Interviewer: The target is endoribonuclease L-PSP: MKKISRNNPESMPKPVGNYSHITRVPKGAGLIVTSGQVGTDMNGEVPEQLNDQVANTFANMKKLLESEGLSHDSVIKVNIWATEEIDWDYFYTKWDEWFQGEYPSMTIAYISALGLPELKIEIELWCAEIE

The starting antibody Fv, numbered sequentially along each chain, is: VH: QVQLVQSGAEVKKPGASVKVSCKASGYIFKAHWLNWVRQAPGQGLEWMGDISPSQGNKQYDKKFQGRVTMTRDTSISTAYMELSRLRSDDTAVYYCAREVVEMYYRQGFDVWGQGTTVTVSS VL: DIQMTQSPSFLSASVGDRVTITCRASQGISNNLAWYQQKPEKAPKRLIYAKFKDKSGVPSRFSGSGSGTEFTLTISSLQPEDFATYYCQQYYTDFLTFGQGTKLEIK

Structure prediction before any mutation:
Amino acid sequence: MKKISRNNPESMPKPVGNYSHITRVPKGAGLIVTSGQVGTDMNGEVPEQLNDQVANTFANMKKLLESEGLSHDSVIKVNIWATEEIDWDYFYTKWDEWFQGEYPSMTIAYISALGLPELKIEIELWCAEIE
Amino acid sequence: QVQLVQSGAEVKKPGASVKVSCKASGYIFKAHWLNWVRQAPGQGLEWMGDISPSQGNKQYDKKFQGRVTMTRDTSISTAYMELSRLRSDDTAVYYCAREVVEMYYRQGFDVWGQGTTVTVSS
Amino acid sequence: DIQMTQSPSFLSASVGDRVTITCRASQGISNNLAWYQQKPEKAPKRLIYAKFKDKSGVPSRFSGSGSGTEFTLTISSLQPEDFATYYCQQYYTDFLTFGQGTKLEIK
């Protein structure tokens, strides 16, 4: 039991999306948590459209994890906050591309506002490091 | 283009087992559930169960519980359905079908395999 | 265990007719219903899920309506290629069920 395991117990309803009901982290693993990532581009600007913010947020999360020597399979929990309805077809193209079928646990909430009025999505990652 | 290609027709005797394969292409295999549906001659569609390719989780209709096993091999993007202790009333066309999962919205089965005829006769 | 009851089981109609097929669920399923068309010797093909036509270019004459427990597939002007068997399917629970089917013959 020296690896992250992801399960959808058969006693539970199917997940309503591509995520795991439970992620189990082995004893002794390191814990790495990110601040919420947002859709700033290389110039520090936030695009107007939600889907462009989604693309930038995924790019920023990937860069942040790479700076710690982590990859998508290190991610144990993803928290998503959005101020307007997510285009799930588009979001899932980024999500499935990154996780390649190894999906973390996930929570999504729609909220009235984020830290700045132009922000439409913010995503926080919890990661585990095995040895 | 998304495709599900199934193994060829099978003729079996009562009491035997059959294993039908379903090879997926054109999409991320682990991203969508696969379902198995059968259709006896002149009859309607009957859901047998499903499998999540990413984790191997399975659910079977009560009618088939104890006789059906659904598996997958993610390295070759292939799902399998094995039905044991075959009876003559298991004669049917067996389909695999992709269940598209969009966040909070299921969509039924958008892509079906061509079907595999299984004939059970003495 | 959600039972899906389709009616009628068999329907004969002429080209140009308006055809209605109904599907009743034994309990509420919200909009979690799909309609399939199956021609002889072919795999089923999804026509409609929830309120939406399949992206595969389903003709405008096909429409779905209803919610909760009662659902309707309508073909507004029947064409010769619409000869087929039609199935509804609920996907509200993890244990999926189909209606018994409606065989549509063109007169």

Designer: All structures and binding outcomes here are computed, not measured.

Interviewer: Heavy-chain Arg106 sits near a like charge, target Lys14. Is Arg106Glu expected to enhance or reduce affinity?

Designer: It is expected to reduce it, and the mutant has no reliable pose. Reversing the charge looks attractive, so the contacts don't explain the loss.

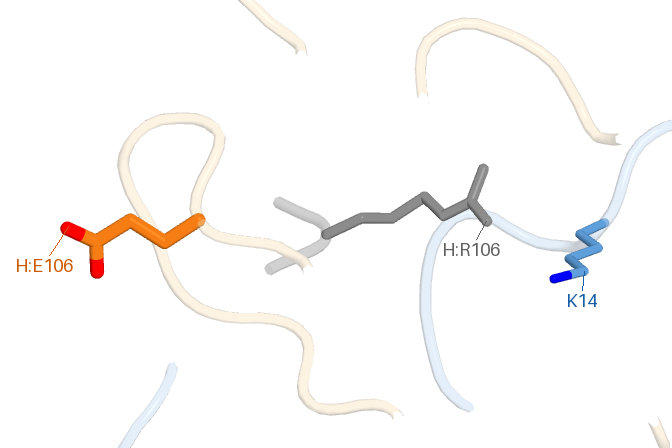
Heavy-chain Arg106Glu overlaid on the earlier pose, with the old side chain gray, the new one orange and target Lys14 blue. The close-ups each come from a single predicted structure, whose polar contacts are dashed; the description keeps to bonds found in a majority of the models.

Interviewer: The backbone of heavy-chain Lys58 hydrogen-bonds to target Glu10. Does the Lys58Tyr mutant lose or gain affinity?

Designer: It loses predicted affinity, and its placement is uncertain. Tyrosine could make the same backbone bond, so lysine's charge may matter near that glutamate.

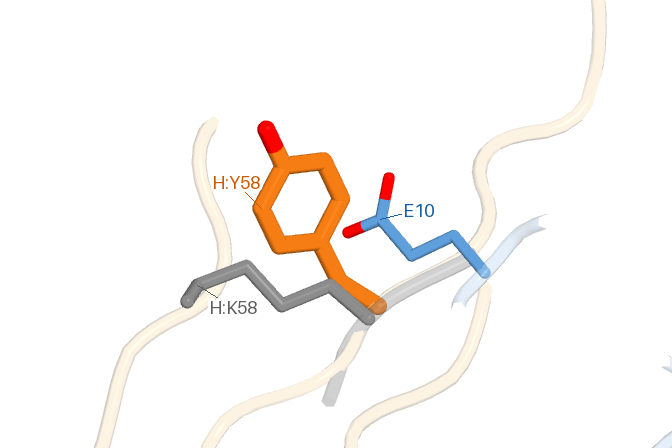
Heavy-chain Lys58Tyr with target Glu10.

Interviewer: Heavy-chain Met103, in CDR-H3, rests against target Trp88, Tyr92 and Met106. What's the binding outcome of Met103Pro?

Designer: A predicted reduction, with no dependable pose. The loop, in its present setting, may not accommodate proline's constrained backbone.

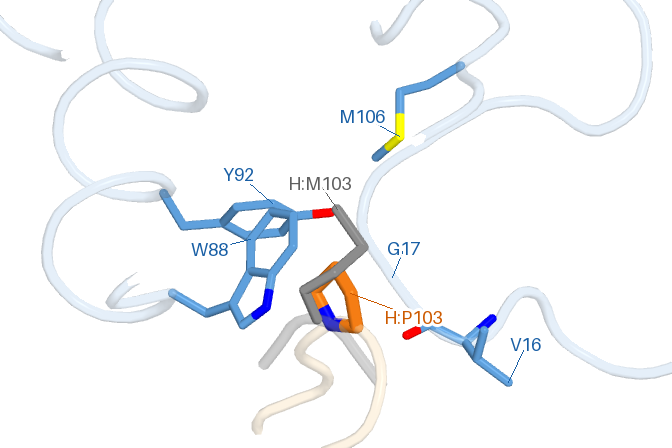
Heavy-chain Met103Pro with target Trp88, Tyr92 and Met106.

Interviewer: Light-chain Asp94 lies against target Lys14 and hydrogen-bonds to its backbone. Is binding impaired by Asp94Arg?

Designer: Yes, in the prediction, and no clear pose emerges. Arginine probably sacrifices that bond while bringing positive charge up to the lysine.

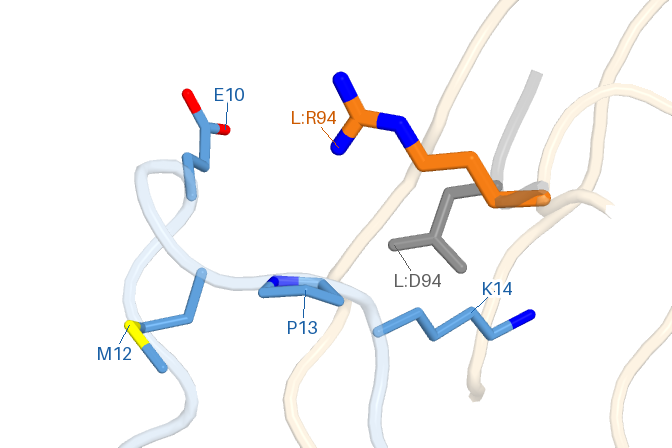
Light-chain Asp94Arg with target Glu10, Met12, Pro13 and Lys14.

Interviewer: Heavy-chain Ser54, in CDR-H2, grazes target Gly101. I'm curious whether Ser54Lys leaves the target bound more firmly.

Designer: No, less firmly, as modelled. The new contacts are uncertain, but lysine may be too long for this spot. The starting design remains the best so far.

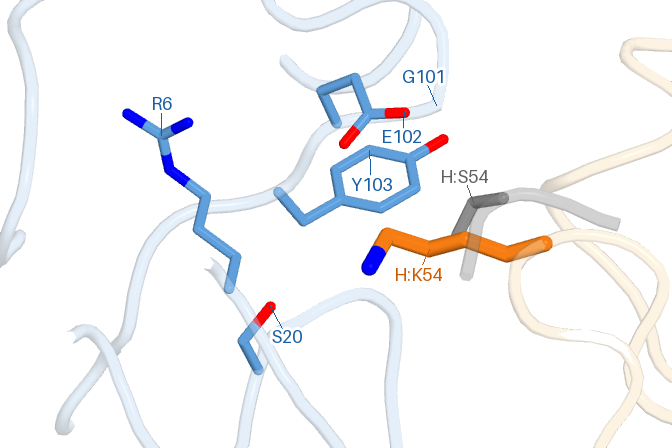
Heavy-chain Ser54Lys with target Arg6, Ser20, Gly101, Glu102 and Tyr103.

Interviewer: Heavy-chain Tyr105 has no lasting contact with the target. Does Tyr105Arg give better affinity?

Designer: Yes, better predicted affinity, so it is carried forward. Arginine only brushes target Val16, while heavy-chain Glu102 gains packing against target Tyr92. The benefit may be indirect, through the way CDR-H3 settles.

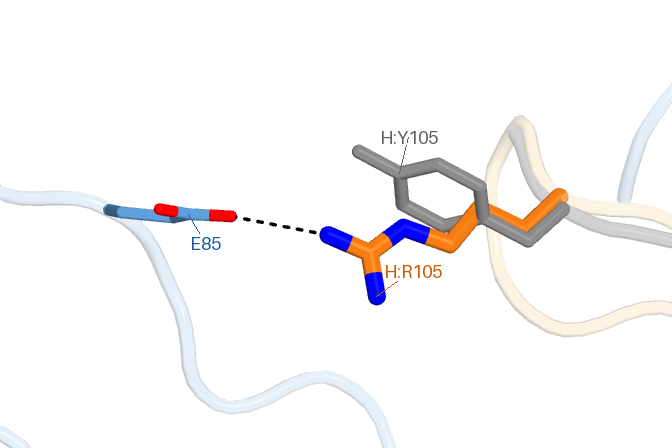
Heavy-chain Tyr105Arg with target Glu85.

Interviewer: Heavy-chain Tyr104 contacts target Val16 and Ile108, sharing a backbone hydrogen bond with the valine. Is Tyr104Phe expected to be affinity-enhancing or affinity-reducing?

Designer: It is expected to be neither. Phenylalanine preserves those contacts, suggesting that the hydroxyl adds little. Tyrosine stays.

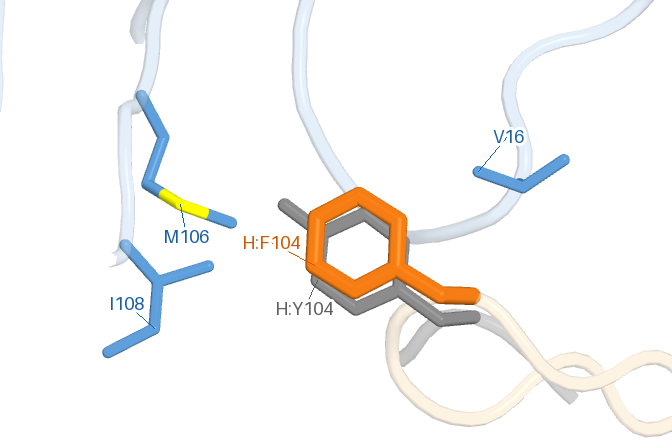
Heavy-chain Tyr104Phe with target Val16, Met106 and Ile108.

Interviewer: Heavy-chain Glu99 forms a salt bridge with target Lys14. Does Glu99Asp lose or gain affinity relative to the best design so far?

Designer: It loses computed affinity and cannot be placed reliably. Aspartate keeps the charge but is one carbon shorter, so reach probably matters.

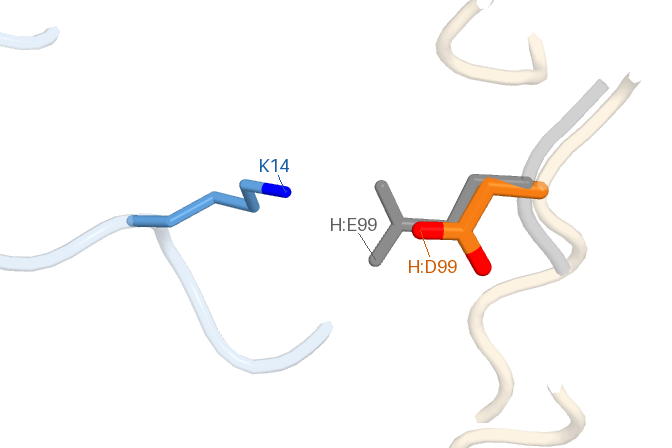
Heavy-chain Glu99Asp with target Lys14.

Interviewer: Heavy-chain Asn57 hydrogen-bonds to the backbone of target Asn8. What's the binding outcome of Asn57Lys?

Designer: A large predicted reduction, with no trustworthy pose. A compact amide suits an exposed stretch of backbone, and a long, charged lysine probably cannot reproduce its geometry.

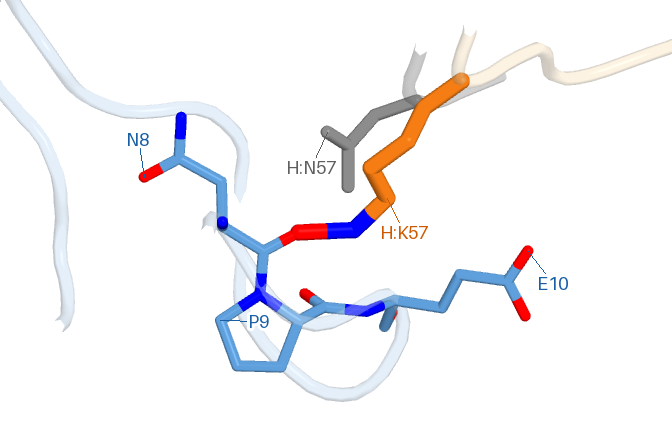
Heavy-chain Asn57Lys with target Asn8, Pro9 and Glu10.

Interviewer: Heavy-chain Glu102 lies against target Trp88, Tyr92 and the similarly charged Asp89. Is binding impaired by Glu102Arg?

Designer: Not at all; it's predicted to be enhanced, and the replacement is kept. Arginine touches the same residues and forms a salt bridge with target Asp89, likely turning repulsion into attraction. Heavy-chain Ala31 also gains contact with target Asp96.

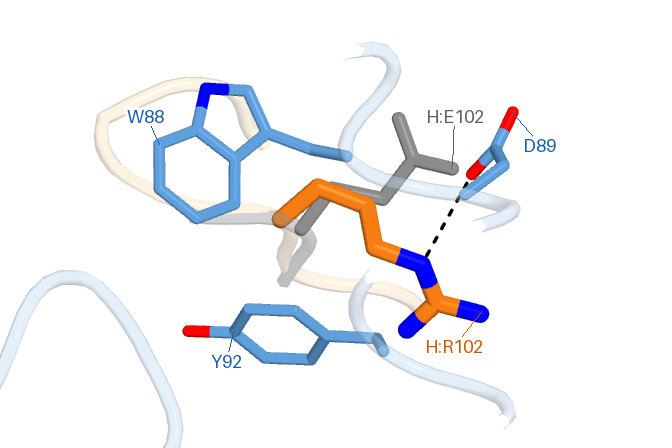
Heavy-chain Glu102Arg with target Trp88, Asp89 and Tyr92.

Interviewer: Heavy-chain Val101 leans on target Val16. Does Val101Ala hold the target more firmly than the best design so far?

Designer: No, about as firmly in the model, so valine stays. Alanine skims target Val16, Gly17 and Tyr92, while heavy-chain Ala31 and Met103 lose their respective contacts with target Asp96 and Ile108. The lost packing seems to count for little.

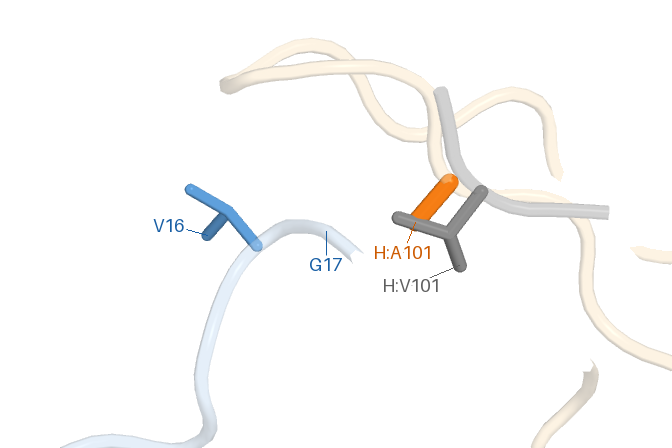
Heavy-chain Val101Ala with target Val16 and Gly17.

Interviewer: Heavy-chain Gln55 nestles against target Asn7 and Asn8, hydrogen-bonding to Asn8, including its backbone, and to target Ser20. Does Gln55Thr give better affinity?

Designer: No, poorer predicted affinity. Threonine keeps only a faint contact with target Asn8 and is probably too short to sustain that network.

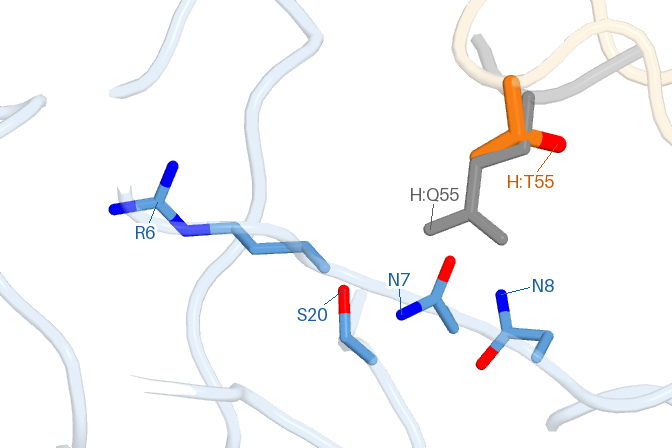
Heavy-chain Gln55Thr with target Arg6, Asn7, Asn8 and Ser20.

Interviewer: Back at heavy-chain Glu99 and its salt bridge to target Lys14, is Glu99Gln expected to enhance or reduce affinity?

Designer: It is expected to reduce it. Glutamine makes no stable target contact. Heavy-chain Gln59 now meets target Lys14, heavy-chain Val101 shifts from target Val16 to Gly17, and heavy-chain Met103 loses target Ile108. Taken with the aspartate mutant, this suggests the position needs both charge and length.

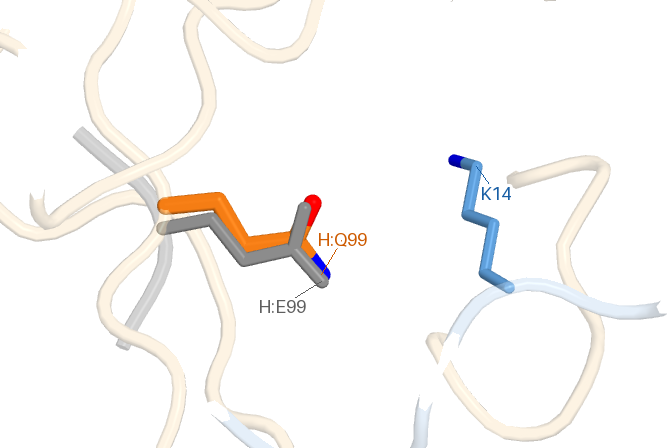
Heavy-chain Glu99Gln with target Lys14.

Interviewer: Light-chain Tyr91, in CDR-L3, has no persistent target contact. Does the Tyr91Ile mutant lose or gain affinity?

Designer: It gains predicted affinity and becomes the best design so far. Isoleucine doesn't engage the target either, so the contacts offer no explanation. An effect on neighbouring loops is possible.

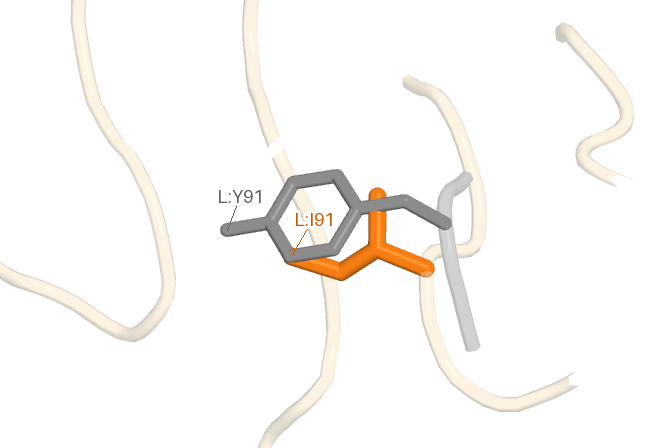
Light-chain Tyr91Ile, with no target residue close enough to draw.

Interviewer: Heavy-chain Met103 still rests against target Trp88, Tyr92 and Met106. What's the binding outcome of Met103Pro in this background?

Designer: A predicted improvement, and it is kept. Proline retains that packing and gains a hydrogen bond from its backbone to target Trp88. Heavy-chain Tyr104 picks up target Tyr19 but loses its backbone bond to target Val16.

The same replacement fares worse in the starting design. Heavy-chain Tyr105Arg+Glu102Arg and light-chain Tyr91Ile may now favor a loop shape that proline can stabilize, though no mutant isolates which is responsible.

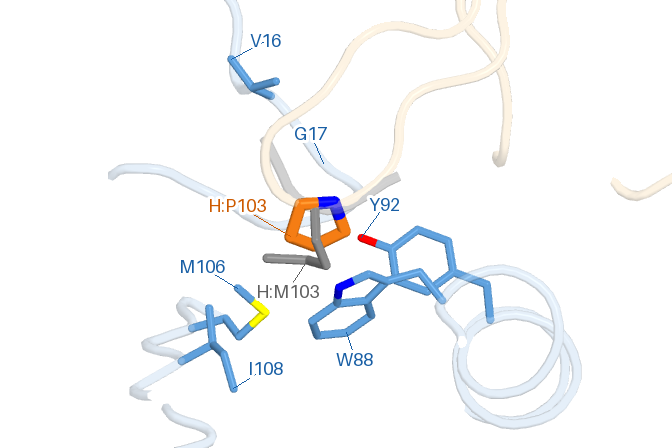
Heavy-chain Met103Pro with target Trp88, Tyr92, Met106 and Ile108.

Interviewer: Heavy-chain Arg105 only brushes target Val16. Is binding impaired by Arg105Gly?

Designer: Yes, predicted binding is impaired, so arginine stays. Glycine has no lasting target contact. Heavy-chain Pro103 loses its bond to target Trp88 and its packing against target Met106, and heavy-chain Tyr104 loses target Val16. Glycine's flexibility probably loosens the loop.

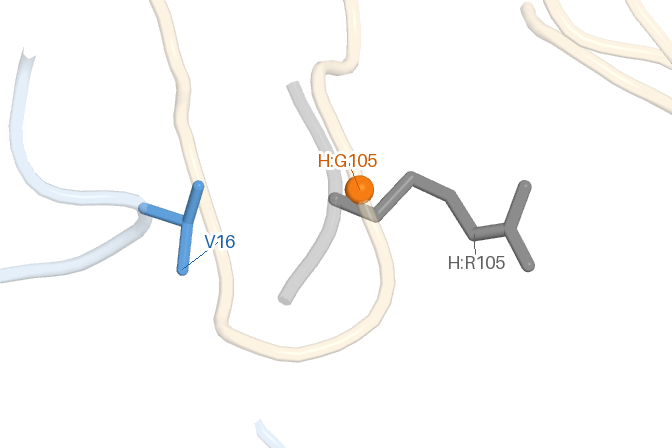
Heavy-chain Arg105Gly with target Val16.

Interviewer: Which design is best overall?

Designer: The one with heavy-chain Glu102Arg+Met103Pro+Tyr105Arg and light-chain Tyr91Ile, predicted to bind far better than the start, with a confidently modelled interface: VH: QVQLVQSGAEVKKPGASVKVSCKASGYIFKAHWLNWVRQAPGQGLEWMGDISPSQGNKQYDKKFQGRVTMTRDTSISTAYMELSRLRSDDTAVYYCAREVVRPYRRQGFDVWGQGTTVTVSS VL: DIQMTQSPSFLSASVGDRVTITCRASQGISNNLAWYQQKPEKAPKRLIYAKFKDKSGVPSRFSGSGSGTEFTLTISSLQPEDFATYYCQQIYTDFLTFGQGTKLEIK

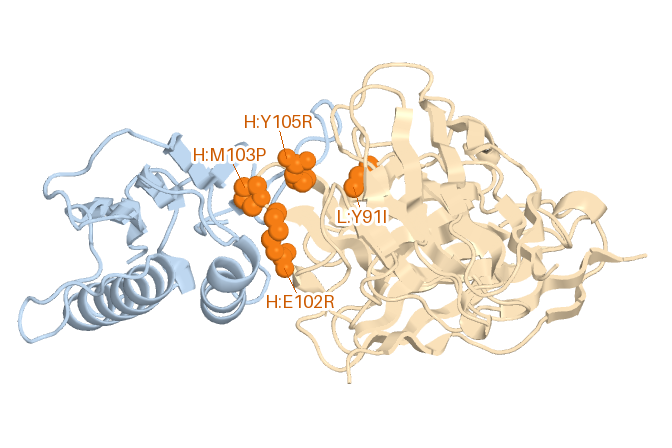
The final complex, with the target pale blue, the binder pale orange and side chains that differ from the start as orange spheres.

Interviewer: What does this target want from a binder?

Designer: The predictions favor acidic residues around target Lys14: heavy-chain Asp50, a full-length glutamate at heavy-chain 99, and light-chain Asp94. Near target Asn8 they favor the hydrogen-bonding amides of heavy-chain Gln55 and Asn57, flanked by small Ser54 and positive Lys58.

Target Asp89 suits positive partners, heavy-chain Arg102 and light-chain Lys55. The patch at target Trp88, Tyr92 and Met106 takes a nonpolar residue at heavy-chain 103, with proline preferred only in a supportive background. Target Val16 and Ile108 accept tyrosine or phenylalanine at heavy-chain 104. Heavy-chain Arg105 and light-chain Ile91 are favored despite little or no direct contact.

The predictions argue against shortening or neutralizing heavy-chain Glu99, placing arginine at light-chain 94, putting glycine at heavy-chain 105 or glutamate at heavy-chain 106, and above all putting lysine at heavy-chain 57.